# Reading a minibinder interface, mutation by mutation

The target is the bifunctional 5,10-methylene-tetrahydrofolate dehydrogenase/cyclohydrolase of an unclassified Parcubacteria group bacterium, and the binder has 72 residues.

Target sequence: MAIRVDGKSLARSILNEVRKDSAFSALQRKTLLVISVDPSSETVRFIEAKRKIAEDLGIGFSAETLPSDIDPTAFAGHIRSRVYAPDIAGIIIQLPLPTRLDVRQVFNALPVSKDVDVLSEAAFHNYFFNESPVIPPVTGAIDRICQEYRIDVKGKFVAILGAGKLIGAPTLAWFAKQGAQVCSFCDSASTICNILQQADIVVSGIGKPGYVTGAMLKPGVVVFDAGFTVAGGKVLGDFSKDALEGKASLYTPVPGGIGPLTVALIFKNALELHKQYQLI

Starting binder: MKNRPNVLIIDDDDDDDDLELLKKFEEIIEKYLKYLEEDLSPEEQEEELEEILEEFREFMRDYYKSKQGGYS

The two are predicted to dock like this:
Amino acid sequence: MAIRVDGKSLARSILNEVRKDSAFSALQRKTLLVISVDPSSETVRFIEAKRKIAEDLGIGFSAETLPSDIDPTAFAGHIRSRVYAPDIAGIIIQLPLPTRLDVRQVFNALPVSKDVDVLSEAAFHNYFFNESPVIPPVTGAIDRICQEYRIDVKGKFVAILGAGKLIGAPTLAWFAKQGAQVCSFCDSASTICNILQQADIVVSGIGKPGYVTGAMLKPGVVVFDAGFTVAGGKVLGDFSKDALEGKASLYTPVPGGIGPLTVALIFKNALELHKQYQLI
Amino acid sequence: MKNRPNVLIIDDDDDDDDLELLKKFEEIIEKYLKYLEEDLSPEEQEEELEEILEEFREFMRDYYKSKQGGYS
């Protein structure tokens, strides 16, 4: 019988670590700022989930929606005008952004000290070269799950769907650094069935609901579902029910798996960045 | 160039830009992992790391052209 990861319980554990840290009271005097552009109703729900956690922790929370036609230079300027506010502990650029926006210019307006999602080039550099107190939240969720469920990734064959995307590349690097053999796939899986069937661990963040089926996986596979698609008011992952319940030995559900951990890790990252860069 | 055991990149021609990006990243990862295992003099360490850093900067310039997949 497959082990279903309890993402909510792990998220609660992470937030308890934040509460116990000696720097927590200083973080409570600060604000997390979320900036969005043209958010869907589902994106607004994600912002509100973060607000609720901030309220529970007693941390300030502010959400700004920029004009839908904002250009990337104006967006970057807006970010820079906020980074000098001493009460801002972290800035969250809520994805997705309109596809017309040059995200490089926008993300690189974030200073590493306030880049809780590790989106900027400087923050990703520090992460990659082991110079950062924080790691990207999706990767951090996988790391925490591996610790909690004692998943030894060294020597394992790991398949990553969507490795070329903003979330997949940091996770690819993490598995490789842990000593796994990683096979990465961009978006399509039409030619990958033989290789995917050999994987001990499969990670997907391609955003195609139910795309990975049980026929594609070997019995006993460990599944990390970082996929996120809203359809009919439901949040759906990239793996089918038969993949999870019929093939996996352990899996992260959607919802209730990686998602809650990534939100909790935003707050832990804000704390760790505050400790490193924002001494009071 | 054939991928080594640590990282293998497979694409079915759906997005050629993503393939080239991942191949660059695979090369950087392999070089960095070798760098961490090598017993180099301080001067050799500095030279090798500088090469890896330059390749990483080039990778990052192309990285943001990729799709904005996955968020939470």

The site includes a target helix carrying F124, H125, F128 and F129, another running through A169 to K177, a loop at K165 and L166, and a strand from Q181 to F185. The binder lays two helices against this surface and pairs its own strand with the target's. All structures and outcomes here are computational predictions, plausible estimates of binding rather than measured results.

Each design mutates the current lead, initially the starting binder, and is compared with it.

## Design 1

Q: What do L8K, M60Q and G69R do together?

A: The design scores about level with the current lead and is not kept. On the binder's strand, K8 loses leucine's packing on target C183 but hydrogen bonds through its backbone to V182 as well as S184. In the second helix, Q60 trades contact with target F124 for a hydrogen bond to the E121 backbone, while R69 finds no steady partner. Gains and losses may cancel.

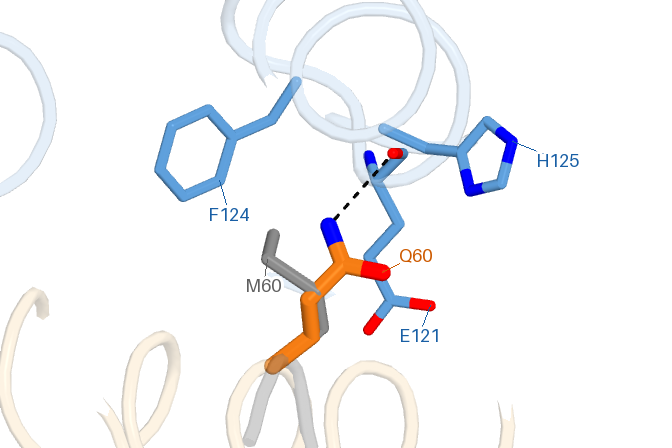
M60Q near target E121, F124 and H125, with the old side chain gray, the new one orange and target residues blue. Throughout, dashed lines are the polar contacts of just the one model drawn; the text counts only contacts that most of the models share.

## Design 2

Q: How does R61F, in the second helix, fare?

A: It scores much the same, so R61 stays. Arginine and phenylalanine both rest against target R104, and removing a positive charge beside that arginine brings no evident benefit.

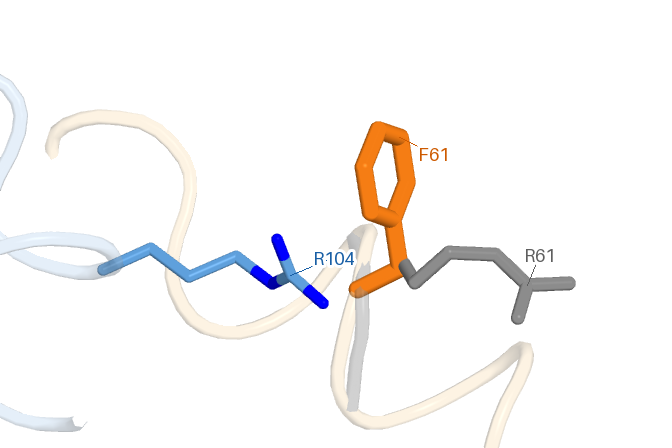
R61F beside target R104.

## Design 3

Q: What follows from P5N, Y32I and F56M?

A: The design scores far below the current lead, and the model cannot place it reliably. Binder P5 only grazed the target, but Y32 lay against target F128 and F129, and F56 touched both of those plus F124 and H125. Taking two rings from this aromatic cluster is a plausible cause, though no mutation is isolated.

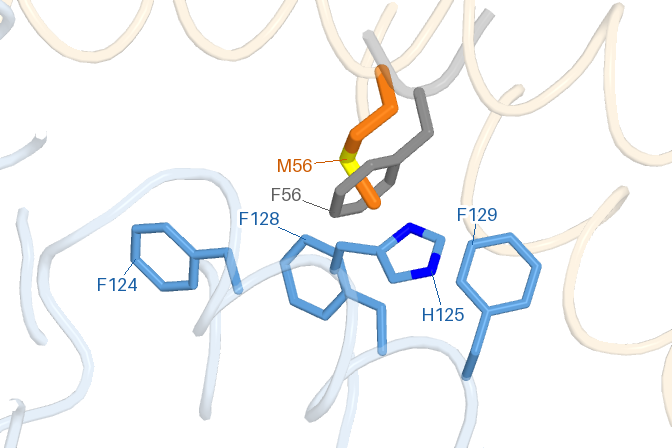
F56M with target F124, H125, F128 and F129.

## Design 4

Q: What happens with K67L, late in the second helix?

A: It scores above the current lead and replaces it. The lysine hardly reached target K165 and L166, whereas leucine packs against both. A nonpolar side chain probably suits L166 and the hydrocarbon stem of K165, and it removes a positive charge near that lysine.

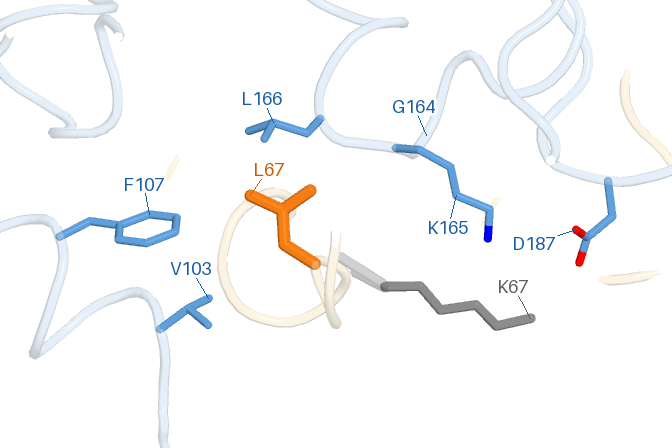
K67L among target V103, F107, G164, K165, L166 and D187.

## Design 5

Q: How do L8F, F25Y and F56H compare with the current lead?

A: Together they score far below it. Binder F8 gains packing on target F157 and C183, and Y25, in the first helix, keeps phenylalanine's contacts. H56 still meets the target's three phenylalanines but loses H125. A smaller, more polar ring may fit this greasy patch poorly, although the other mutations could contribute.

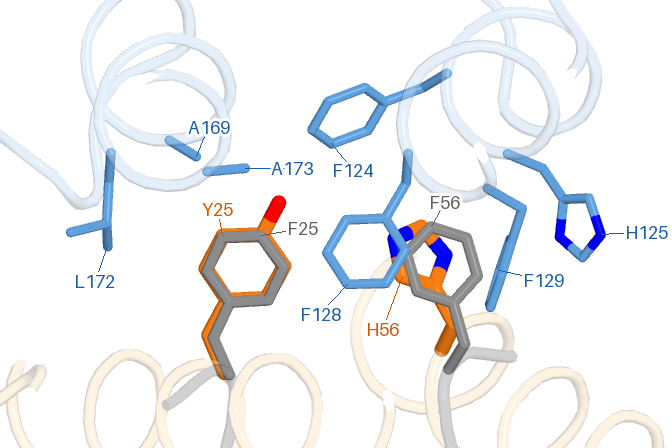
F25Y and F56H with target F124, H125, F128, F129, A169, L172 and A173.

## Design 6

Q: What is the result of L8K, F25Y and R61K?

A: This combination scores above the current lead and is carried forward. Binder K8 pairs its backbone with target V182 and S184, where leucine had only brushed V182. Y25 loses target A173 but keeps F128, A169 and L172 and adds a hydrogen bond to the A169 backbone. K61, like the arginine, scarcely touches the target. The new hydrogen bonds may help, but the credit cannot be divided.

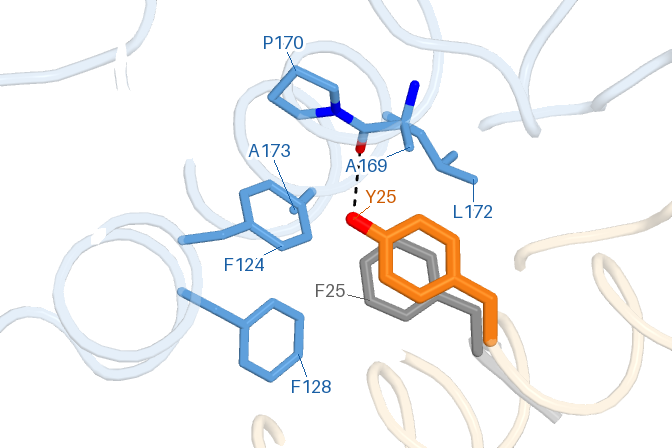
F25Y with target F124, F128, A169, P170, L172 and A173.

## Design 7

Q: What comes of K8F, I10F and Y63K?

A: The design falls far below the current lead. Binder F8 and F10 preserve the strand pairing, with F8 picking up target C183 and F10 exchanging it for T191. In the second helix, K63 gives up tyrosine's packing on target G164, K165 and A169 and its hydrogen bond to the K165 backbone. That loss is a likely cause, but F8 also appeared in design 5 and remains suspect.

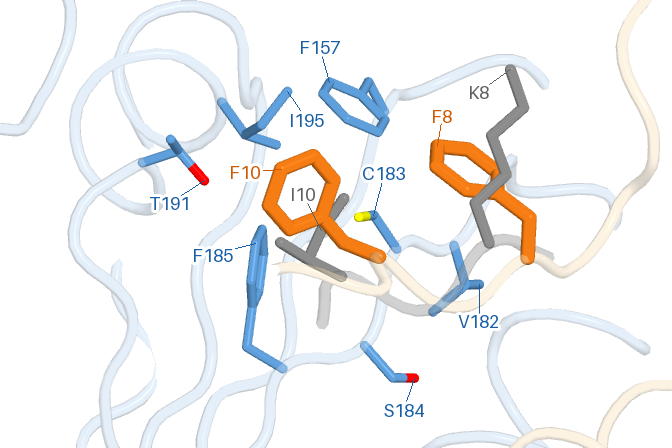
I10F and K8F with target F157, V182, C183, S184, F185, T191 and I195.

## Design 8

Q: Where do L33F, F56D and Y71R leave the binder?

A: It scores far below the current lead, with no trustworthy placement on the target. Binder L33 had packed on target A176 and K177, Y71 on L95, P96 and L166, and F56 in the aromatic cluster. Burying aspartate among phenylalanines should be costly, so F56D is the chief suspect, though it is not tested alone.

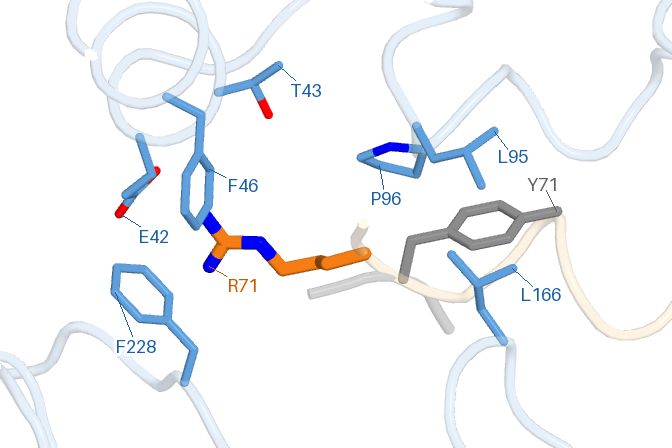
Y71R with target E42, T43, F46, L95, P96, L166 and F228.

## Design 9

Q: What is the effect of N6Q, L49D and L67F?

A: The score lands far below the current lead's. Binder Q6 keeps the backbone hydrogen bond to target V182, while D49 loses leucine's faint contact with F129. F67 retains target L166 but leaves K165 for V103 and F107, and binder D18 loses its salt bridge to K165. The bulkier ring or the new charge near the aromatic patch could be responsible.

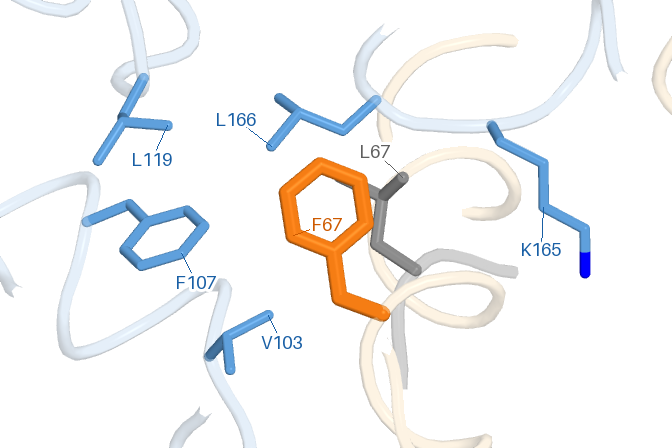
L67F with target V103, F107, L119, K165 and L166.

## Design 10

Q: How does the binder respond to N6D, L53K and F59W?

A: It scores above the current lead, and all three mutations are kept. Binder D6 holds the same backbone bond to target V182. In the second helix, K53 retains target F129, adds H125 and forms a salt bridge with E131, while W59 packs on F124, which phenylalanine only skimmed. Lysine seems suited to this rim, laying its stem on the rings and its charge by the glutamate, but the gain belongs to the set.

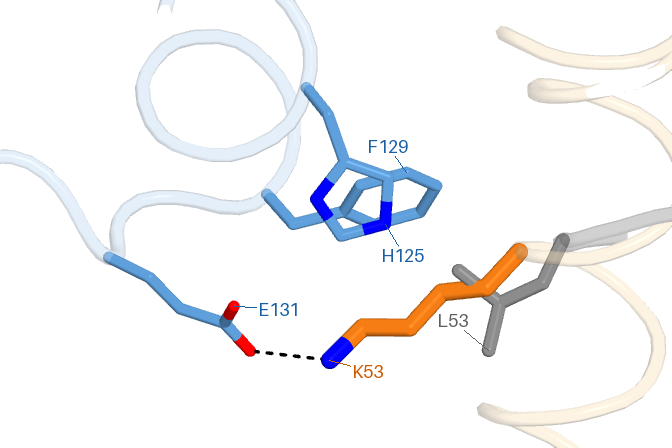
L53K with target H125, F129 and E131.

## Design 11

Q: What happens with the reversions K8L, Y25F and K53L?

A: The design scores below the current lead. Binder L8 packs on target C183 and I195 but loses its strand hydrogen bonds, F25 regains A173 but loses the bond to A169, and L53 gives up H125 and the E131 salt bridge. The added nonpolar packing apparently fails to repay the lost contacts.

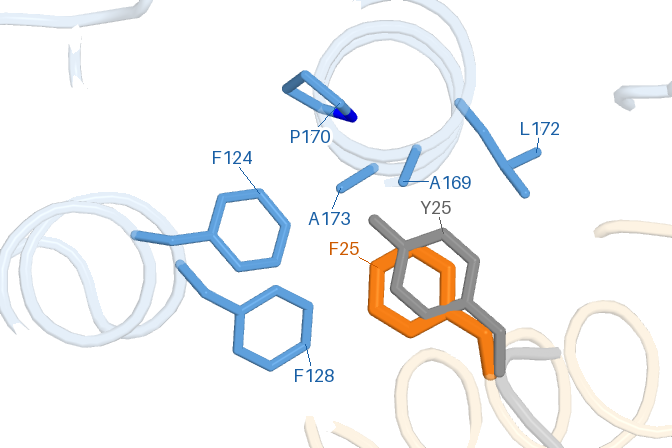
Y25F with target F124, F128, A169, P170, L172 and A173.

## Design 12

Q: How do D12S, L49A and Y64K turn out?

A: They score below the current lead. Binder S12, in a loop, loses aspartate's contacts with target A189 and S190, and A49 no longer reaches F129. K64 keeps target R104, E121 and a hydrogen bond to L119, but loses F107 and S120. Lysine may be too slender to replace the tyrosine ring, though all three mutations shed contacts.

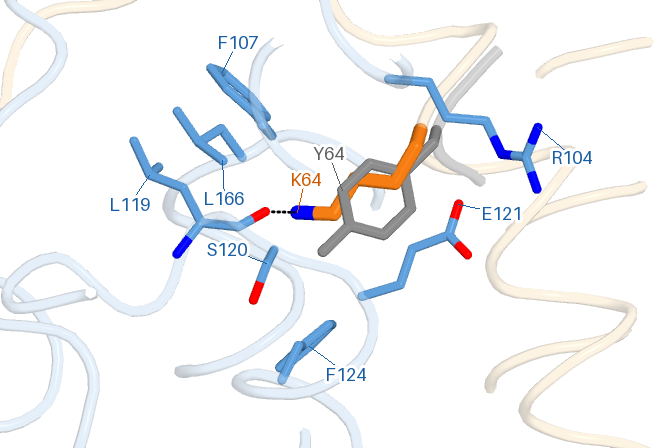
Y64K with target R104, F107, L119, S120, E121, F124 and L166.

## Design 13

Q: What does Y71F do in the binder's tail?

A: The score is essentially unchanged, and Y71 stays. The tyrosine rested on target L166, whereas phenylalanine has no lasting contact, so this interaction seems to contribute little.

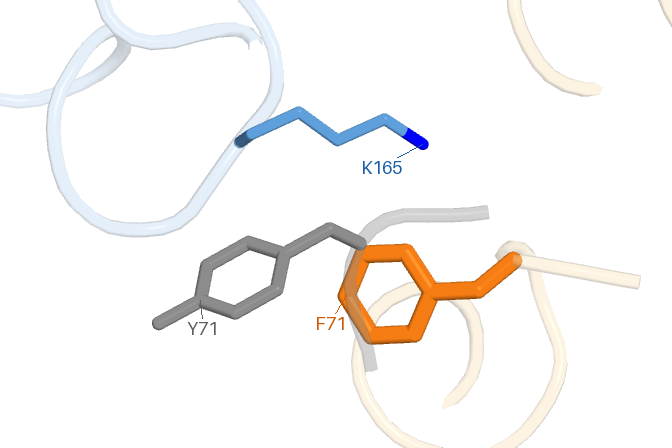
Y71F near target K165, with the old binder laid onto the new pose.

## Design 14

Q: How does M60Q fare on its own?

A: It scores on a par with the current lead and is not adopted. Methionine touched target E121, F124 and H125, while glutamine keeps only E121 and hydrogen bonds to its backbone. As in design 1, a polar bond may offset the lost packing.

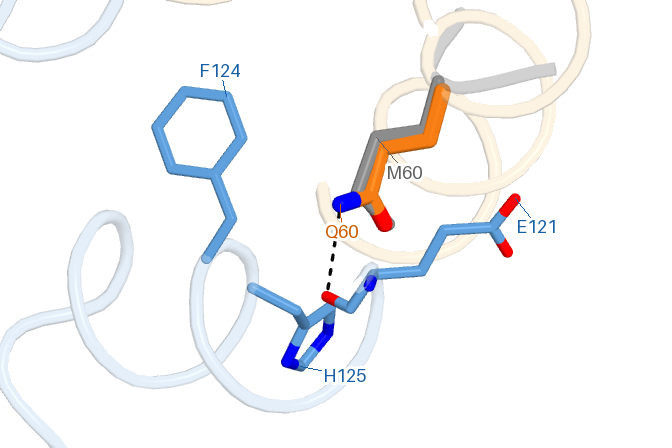
M60Q with target E121, F124 and H125.

## Design 15

Q: What results from D18P, Y32F and Q68N?

A: The design scores neither above nor below the current lead to any clear degree and is set aside. Binder P18 loses the salt bridge to target K165, and the shorter N68 loses hydrogen bonds to the backbone of T99, L101 and V103. F32 keeps its ring packing but cannot bond to the F129 backbone or N130. The contacts do not explain why these losses cost so little.

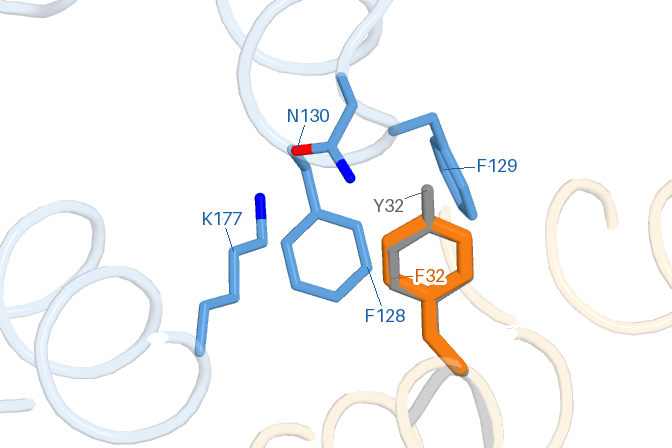
Y32F with target F128, F129, N130 and K177.

## Design 16

Q: What does S72E do at the binder's C-terminus?

A: It scores about even with the current lead, which stands. Neither serine nor glutamate holds a target contact. The pose shifts and binder P5 and D6 lose contacts, with no net effect.

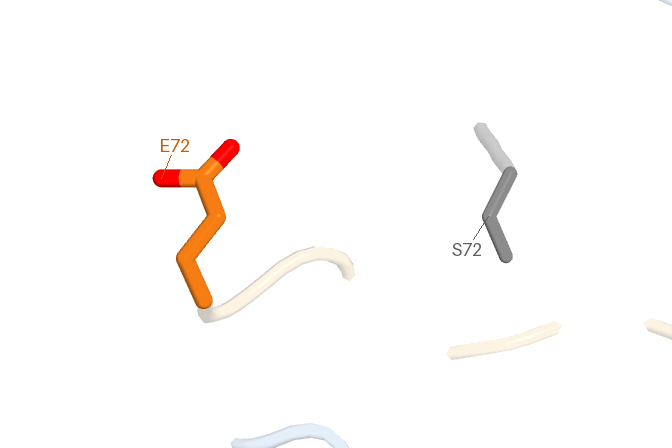
S72E, with the old binder laid onto the new pose and no target residue close enough to draw.

## Design 17

Q: How does Y32F fare by itself?

A: It roughly ties the current lead and is not kept. Phenylalanine loses tyrosine's hydrogen bonds to target F129 and N130 but packs against both, along with F128 and K177. The ring appears to matter more than the hydroxyl.

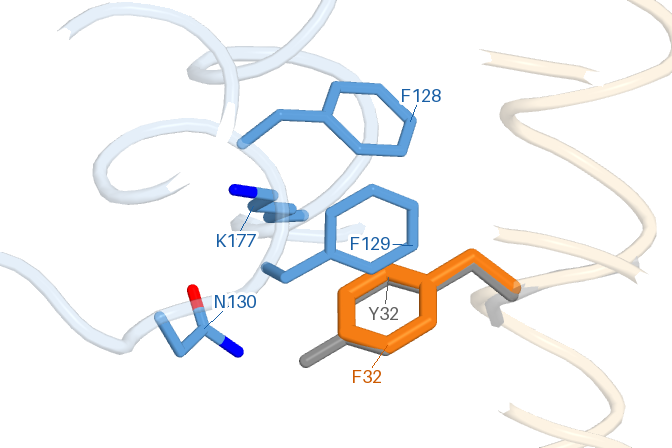
Y32F beside target F128, F129, N130 and K177.

## The resulting binder and what the target wants

Design 10 is the best overall. It carries N6D, L8K, F25Y, L53K, F59W, R61K and K67L, scores far above the starting binder, and has a confidently predicted interface.

Final binder: MKNRPDVKIIDDDDDDDDLELLKKYEEIIEKYLKYLEEDLSPEEQEEELEEIKEEFREWMKDYYKSLQGGYS

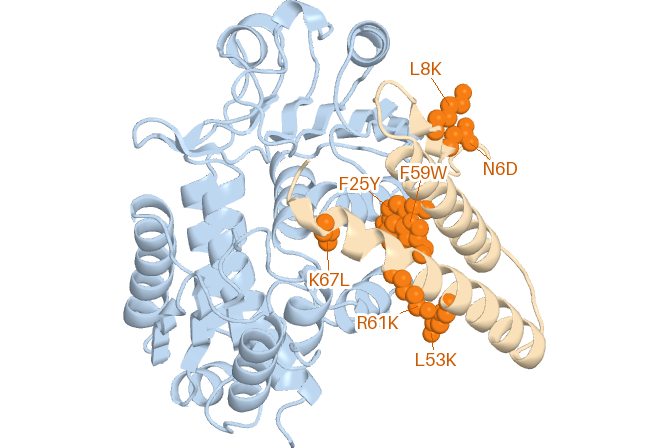
The final complex, with the target pale blue, the binder pale orange and side chains that differ from the start as orange spheres.

The predictions favor an aromatic core against target F124, F128 and F129, with phenylalanine at binder position 56 and tyrosine or phenylalanine at 32. Around it, they favor binder Y25 bonding to target A169, W59 against F124, and K53 reaching E131, although these arrive in combinations.

The clearest single gain in predicted binding comes from leucine at binder position 67, against target K165 and L166. Nearby, the favored designs keep Y63 and Y64, which combine ring packing with hydrogen bonds to the target backbone. On the binder's strand, they have K8 and I10 pairing with target V182 and S184. Binder positions 60, 61, 71 and 72 tolerate the substitutions tested singly.

The predictions argue against replacing F56, putting phenylalanine at 8, 10 or 67, changing Y63 or Y64 to lysine, or swapping L49 for aspartate or alanine. Each warning rests on designs with several mutations, and the most consistent concerns F56: methionine, histidine and aspartate there all appear in designs scoring far below the current lead.